Interviewer: What is the target, and where does the binder sit?

Designer: It is a repressor from Enterobacteriaceae, possibly a single domain of it. Our 92-residue minibinder is modelled pairing with a target strand and contacting nearby helices. All structures and effects on binding are computed rather than measured.

Interviewer: The target sequence is: MENAIARKLDPPEINPVEIESVLLNRLASVGQKSYAEHMGISESTVSRRKAEGYFCNMAKELAFLGIQAAPPEAVLVSRNYLTAVRDSR

The starting binder, our first template, is: SEDSEYLVWLTPMVVEDDDGNPVSVLRLRIVNVETGEVRSADLSPSDLPGAPFPSPEDIARGNLNVRPPTPDDIEEALRAGRDFLEEFLESQ

Predicted complex (target, then binder):
């Protein structure tokens, strides 16, 4: 009983560098100006946040909390789908 | 198991080659939703003609203004990385 609960509370390590990559890639994809307008800040503030590690720290927090970030184009697929792709030409 | 589900996506990236020169890759990621395991493979432009690779100039400007990868790009990437996919599936 306790071991099953403990294993659920100790998830696999999530790599914050991978999360930071997602965050920065999404920021670039939506555009720095569009993001700044949405957040009510200047583009220079966005640039400063990138340089000061704001997104790096955000990624570390998400990783610690066990949250894996994924972009909106990510697909959720079954093992059967992956097997079919492997076996396809 | 056959009930397992996976989250799959591509991340445009610039990495350094052995000489320290920037090269564009698409990093294919597969996450086992049940376990949280993440496996990755880097694909080059020759692996995926027509895919959205960022230019070194775009990355230097902090502007990854490439089109987002589509589900078709992801499927093509899985095919291009078939050896990686096979190894991943055997480890599951």
């Amino acid at each position: 009983m306790e071991n099953a609960i403990a294993r659920k509370l100790d998830p696999p390590e999530i790599n914050p560098v991978e999360i930071e990559s997602v965050l920065l890639n999404r920021l670039a994809s939506v555009g720095q100006k569009s993001y700044a307008e949405h957040m009510g800040i200047s583009e220079s503030t966005v640039s400063r946040r990138k340089a000061e590690g704001y997104f790096c720290n955000m990624a570390k927090e998400l990783a610690f909390l066990g949250i894996q970030a994924a972009p909106p184009e990510a697909v959720l697929v079954s093992r059967n789908y992956l097997t079919a792709v492997r076996d396809s030409r | 198991s056959e009930d397992s589900e996976y989250l799959v996506w591509l991340t445009p990236m610039v990495v350094e080659d052995d000489d320290g020169n920037p090269v564009s890759v698409l990093r294919l990621r597969i996450v086992n939703v049940e376990t949280g395991e993440v496996r990755s493979a880097d694909l080059s432009p020759s692996d995926l003609p027509g895919a959205p690779f960022p230019s070194p100039e775009d990355i230097a400007r902090g502007n990854l203004n490439v089109r987002p990868p589509t589900p078709d790009d992801i499927e093509e990437a899985l095919r291009a990385g078939r050896d990686f996919l096979e190894e991943f599936l055997e480890s599951q």

What happens with S1N, Y6L and N63Q?

Designer: Binder Y6, in the first strand, pairs backbones with target V77 and rests against R79 and L82; the other two make only faint contact. The variant is predicted to be harmless, and the template stays. Leucine keeps the V77 and L82 contacts, which may suffice.

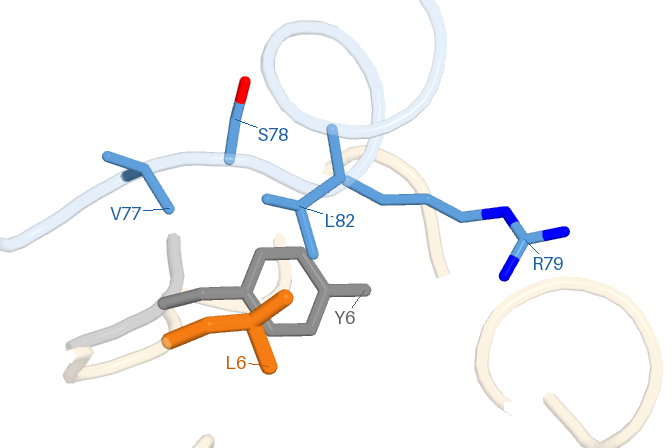
Y6L near target V77, R79 and L82, with the old side chain gray, the new one orange and target residues blue. Each close-up shows one of several predicted models, with close polar atoms joined by dashes; the text counts only contacts that most of the models share.

Interviewer: And R29S with V33L?

Designer: Binder R29, in the second strand, forms a salt bridge with target E18, while loop residue V33 grazes target L76. The pair is predicted to be helpful, and this variant becomes the template. Binder S29, W9 and T11 all hydrogen-bond to target E18. Perhaps serine makes room for its neighbours, though neither mutation is tested alone.

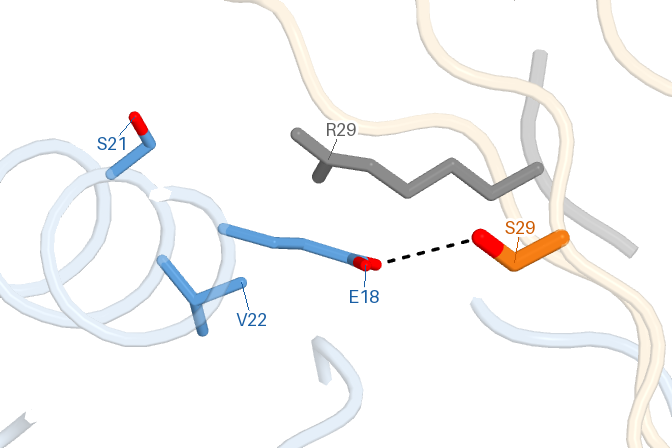
R29S beside target E18, S21 and V22.

Interviewer: What about E5Q and E75R?

Designer: Binder E5 lies against target L76, and E75, in the second helix, hydrogen-bonds to target Y81. The prediction is neutral, so neither is kept. Both replacements make only glancing contact, suggesting the original interactions are dispensable.

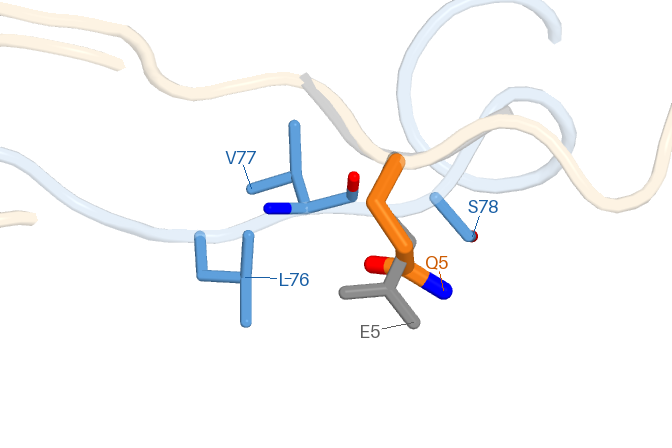
E5Q beside target L76, V77 and S78.

Interviewer: How do L64Y and N65S fare?

Designer: These loop residues touch target S21 and A28, respectively. Changing them is predicted to be harmless, without displacing the template. Tyrosine spreads across target L24, N25 and A28 while serine loses contact, possibly an even trade.

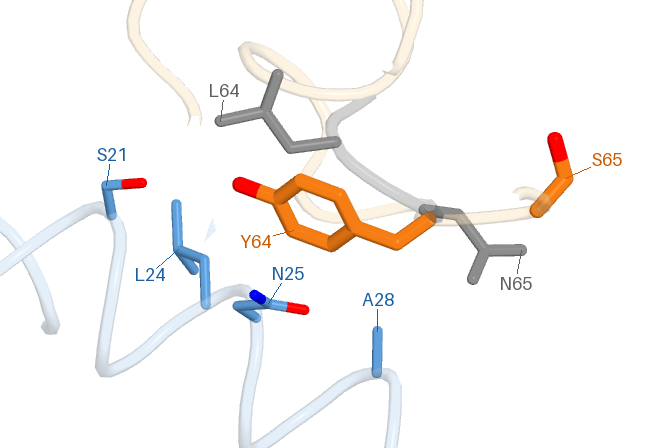
L64Y and N65S near target S21, L24, N25 and A28, with the old binder overlaid on the new pose.

Interviewer: What of E2P, E5L and I59Y?

Designer: Only E5 has a steady contact, with target L76. No real change is predicted, and the template stands. All three new residues merely brush the target, probably too lightly to matter.

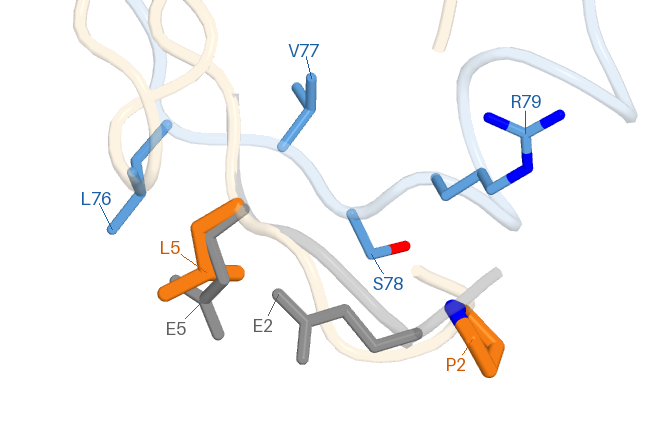
E5L and E2P near target L76 through R79.

Interviewer: Suppose I59Y comes with N65A and P69Y?

Designer: Binder I59, in the first helix, has no steady partner; loop residues N65 and P69 meet target A28 and, faintly, E73. This combination is predicted to be very helpful and becomes the template. The new side chains hardly touch the target, but elsewhere binder R27 gains a salt bridge to target E18, N63 a hydrogen bond to target K50, and P12 contact with target N25. The three earlier hydrogen bonds to E18 disappear. The benefit may be indirect, through a resettled loop, and no single mutation can claim it.

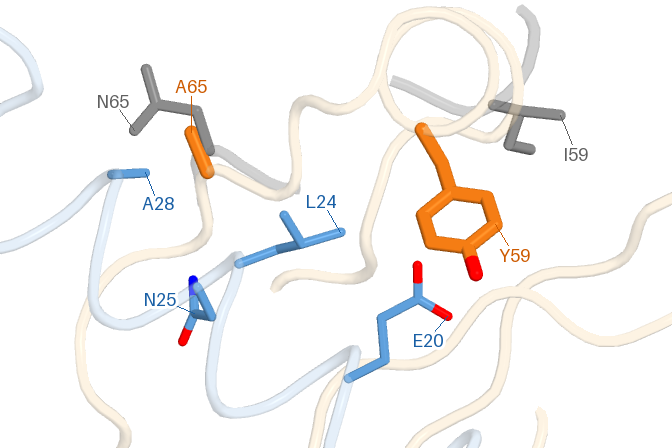
N65A and I59Y near target E20, L24, N25 and A28.

Interviewer: What do Y6N, M13H and V66S do?

Designer: Binder Y6 rests on target R79 and L82, M13 covers target V17 and E18, and V66's backbone bonds to target N25. The predicted effect is very harmful. Asparagine preserves strand pairing but leaves R79, histidine only grazes target S21, and serine loses contact. Trading three largely nonpolar side chains for polar ones plausibly loosens the packing.

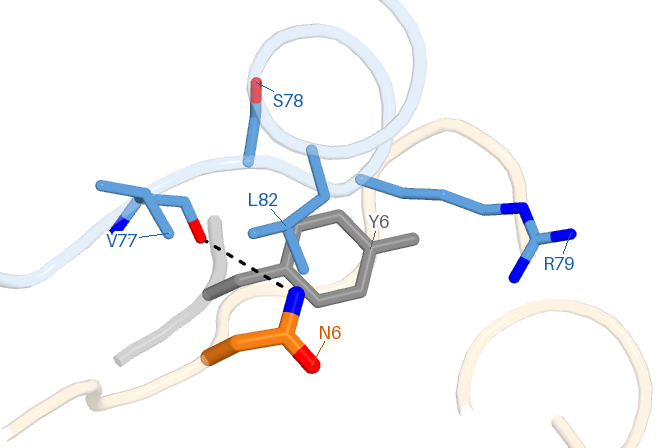
Y6N beside target V77, R79 and L82.

Interviewer: And T11Y with E87Y?

Designer: Binder T11, in the first strand, sits against target E18; E87 has no steady partner. This variant is predicted to be strongly harmful. The new Y11 bonds to E18 and reaches target S21, V22 and N25, but binder M13 and R27 lose packing. The bulky ring may push its neighbours off the target.

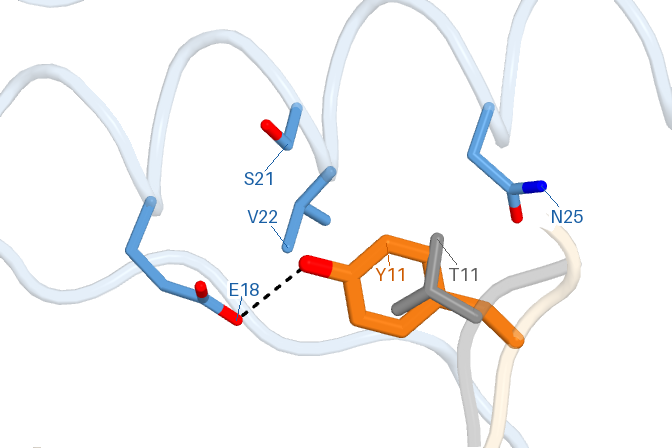
T11Y near target E18, S21, V22 and N25, with the old binder overlaid on the new pose.

Interviewer: How about Y6Q, L7F and Y69P?

Designer: Binder Y6 contacts target R79 and L82, L7 lies along target A74 through L76, and Y69 skims target E73. Together the mutations are predicted to be harmful. Positions 7 and 69 keep their partners, but glutamine loses R79, and binder R27 loses its salt bridge. A polar residue at position 6 may be responsible, as may the restored proline.

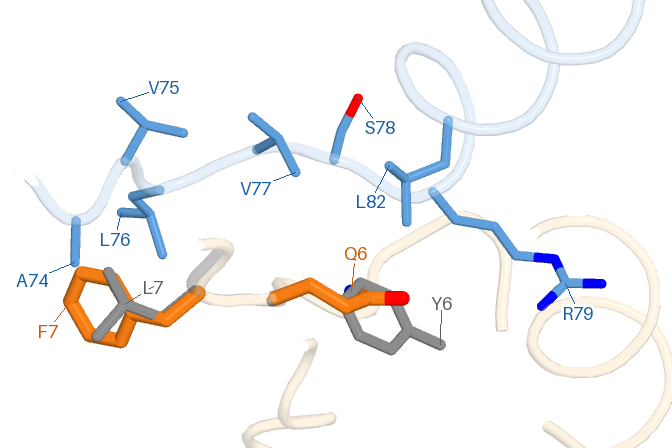
Y6Q and L7F along target A74 through R79 and L82.

Interviewer: What follows from E5L, Y6F and V38L?

Designer: Binder E5 skims the target strand, Y6 touches target R79 and L82, and V38, in the third strand, meets target Q68. These are predicted to be harmless, though not carried forward. The leucines settle against target L76, and P12 and Q68, respectively. Phenylalanine keeps tyrosine's contacts, suggesting the hydroxyl is unnecessary.

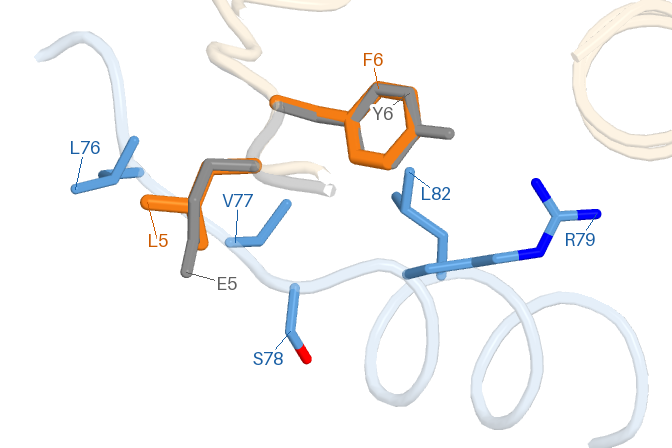
Y6F and E5L near target L76, V77, R79 and L82.

Interviewer: And R27K with E37R?

Designer: Binder R27 makes the salt bridge to target E18, while E37 has no steady contact. The prediction is essentially unchanged, as is the template. Lysine still lies against E18 without the bridge, so that bridge alone seems inessential.

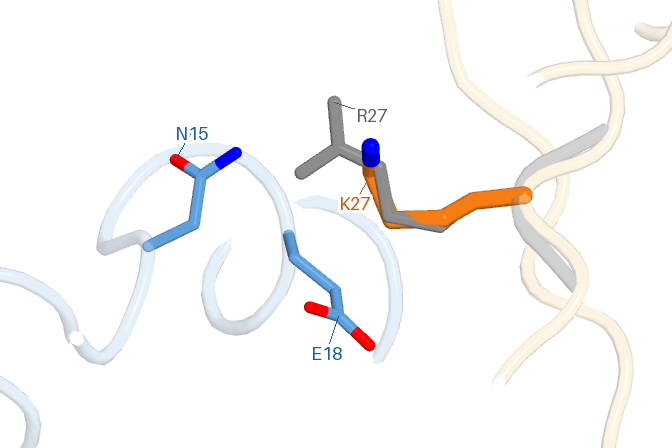
R27K beside target N15 and E18.

Interviewer: What about R39G, L85F and L89A?

Designer: Binder R39 grazes target P12, and both leucines, in the third helix, nestle against target L82 and R86. A harmful effect is predicted. Glycine and phenylalanine have no steady contact, and alanine keeps only a backbone hydrogen bond to target R79. Lost packing between the helices is a likely cause.

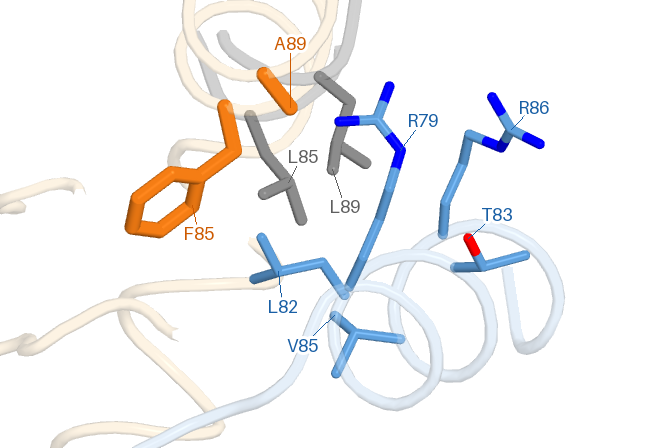
L89A and L85F near target R79, L82, V85 and R86.

Interviewer: How do T11E and L89K fare?

Designer: Binder T11 touches target E18, and L89 covers target R79, L82 and R86. The pair is predicted to be harmful. Glutamate finds hydrogen bonds to target S21 and V22 but sits near negative E18, while lysine approaches positive R86. Either repulsion could contribute.

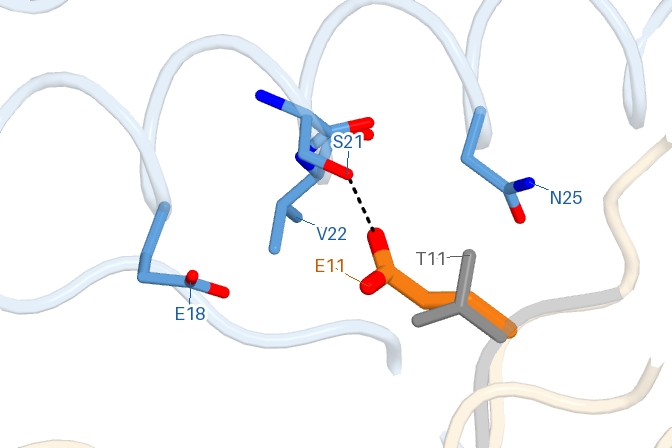
T11E near target E18, S21, V22 and N25, with the old binder overlaid on the new pose.

Interviewer: What of L33G and E37L?

Designer: Binder L33 just reaches target L76, and E37 has no steady partner. The variant is predicted to be harmless, leaving the template in place. Neither replacement holds a contact, consistent with both positions being peripheral.

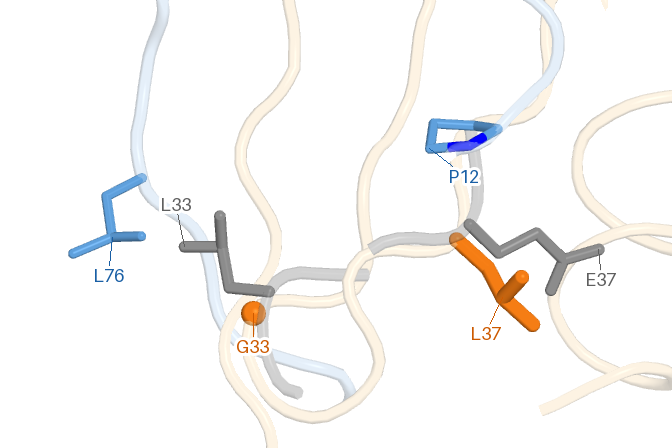
E37L and L33G with target P12 and L76.

Interviewer: And E5L, Y6L and L64E?

Designer: Binder E5 and Y6 run along the target strand, while L64 lies against target S21, L24 and N25. The prediction here is harmful. Both new leucines retain most of the old contacts, but glutamate only grazes target N25 and A28. Since E5L and Y6L each appear in harmless variants, suspicion falls on putting a charge at position 64.

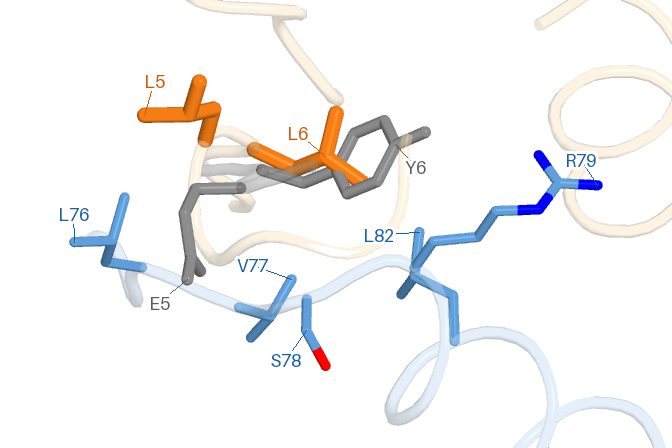
Y6L and E5L near target L76, V77, R79 and L82.

Interviewer: What happens with E5G and L64F?

Designer: Binder E5 lightly touches target L76 through S78, and L64 both packs against the target helix and bonds through its backbone to N25. This is predicted to be harmful. Phenylalanine retains only packing with N25. Yet tyrosine is tolerated there in an earlier template, so ring size is a doubtful explanation; glycine may also loosen the binder's strand.

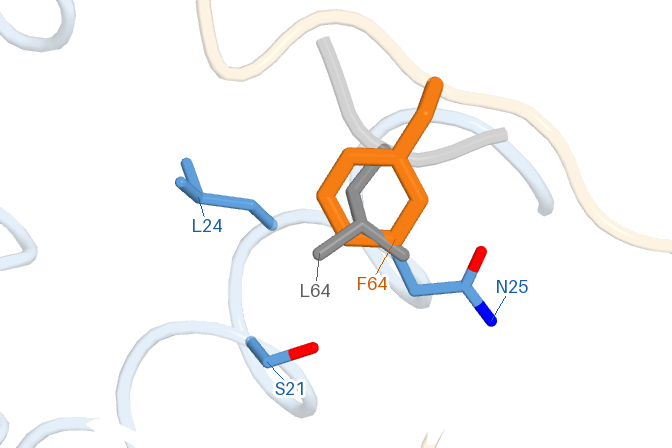
L64F beside target S21, L24 and N25.

Interviewer: How about E5K and T11I?

Designer: Binder E5 skims the target strand, and T11 rests on target E18. These mutations are predicted to be harmful. Lysine gains backbone pairing with target V77, but isoleucine shifts to target V22, and binder N63 loses its bond to target K50. A larger, nonpolar residue may fit poorly beside E18.

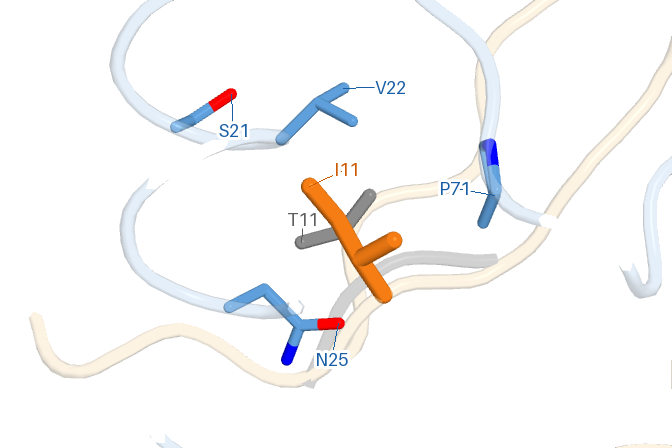
T11I near target S21, V22, N25 and P71, with the old binder overlaid on the new pose.

Interviewer: And T11K with R82L?

Designer: Binder T11 contacts target E18, while R82, in the third helix, hydrogen-bonds to the backbone of target R86 and S88. The variant is predicted to be very harmful. Lysine forms a salt bridge with E18, but binder M13 and P12 lose their packing, and leucine cannot make arginine's hydrogen bonds. Those losses apparently outweigh the new charge pair.

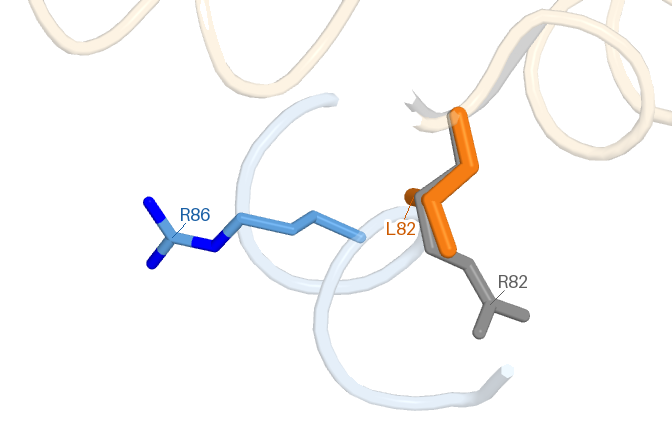
R82L beside target R86, with the old binder overlaid on the new pose.

Interviewer: Which design comes out best overall?

Designer: The template carrying R29S, V33L, I59Y, N65A and P69Y. It is predicted to bind far better than the start, with a confidently modelled interface.

Its sequence is: SEDSEYLVWLTPMVVEDDDGNPVSVLRLSIVNLETGEVRSADLSPSDLPGAPFPSPEDYARGNLAVRPYTPDDIEEALRAGRDFLEEFLESQ

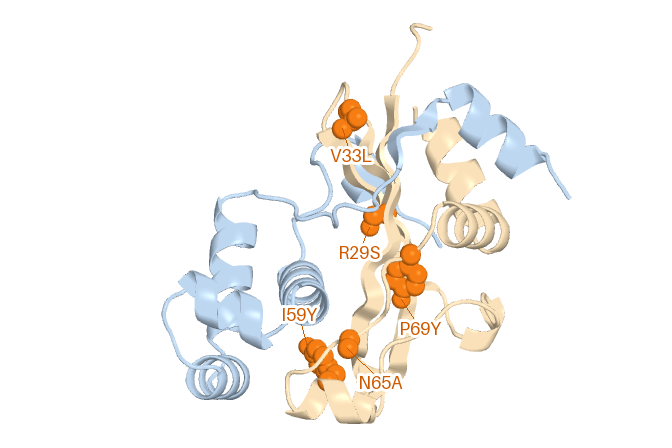
The final complex, with the target pale blue, the binder pale orange and side chains that differ from the start as orange spheres.

Interviewer: So what does this target want from a binder?

Designer: The predictions favor a first strand whose positions 6 and 8 pair backbones with target V77 and V75, with L7 and W9 packing alongside. Position 6 appears to need an aromatic or other hydrophobic side chain against target L82. Near target E18, they favor a small threonine at 11 beside the nonpolar M13. The best model also holds the target helix around N25 with binder P12, L64 and V66, and covers target L82 and R86 with leucines at 85 and 89, while binder R82 bonds to the target backbone. Binder Y59, A65 and Y69 are favored as a set, despite little direct contact.

The predictions argue against polar residues at 6, larger residues at 11, charge at 64 or 89, and disturbing the third helix's leucines. Because every variant combines mutations, each of these preferences remains an inference.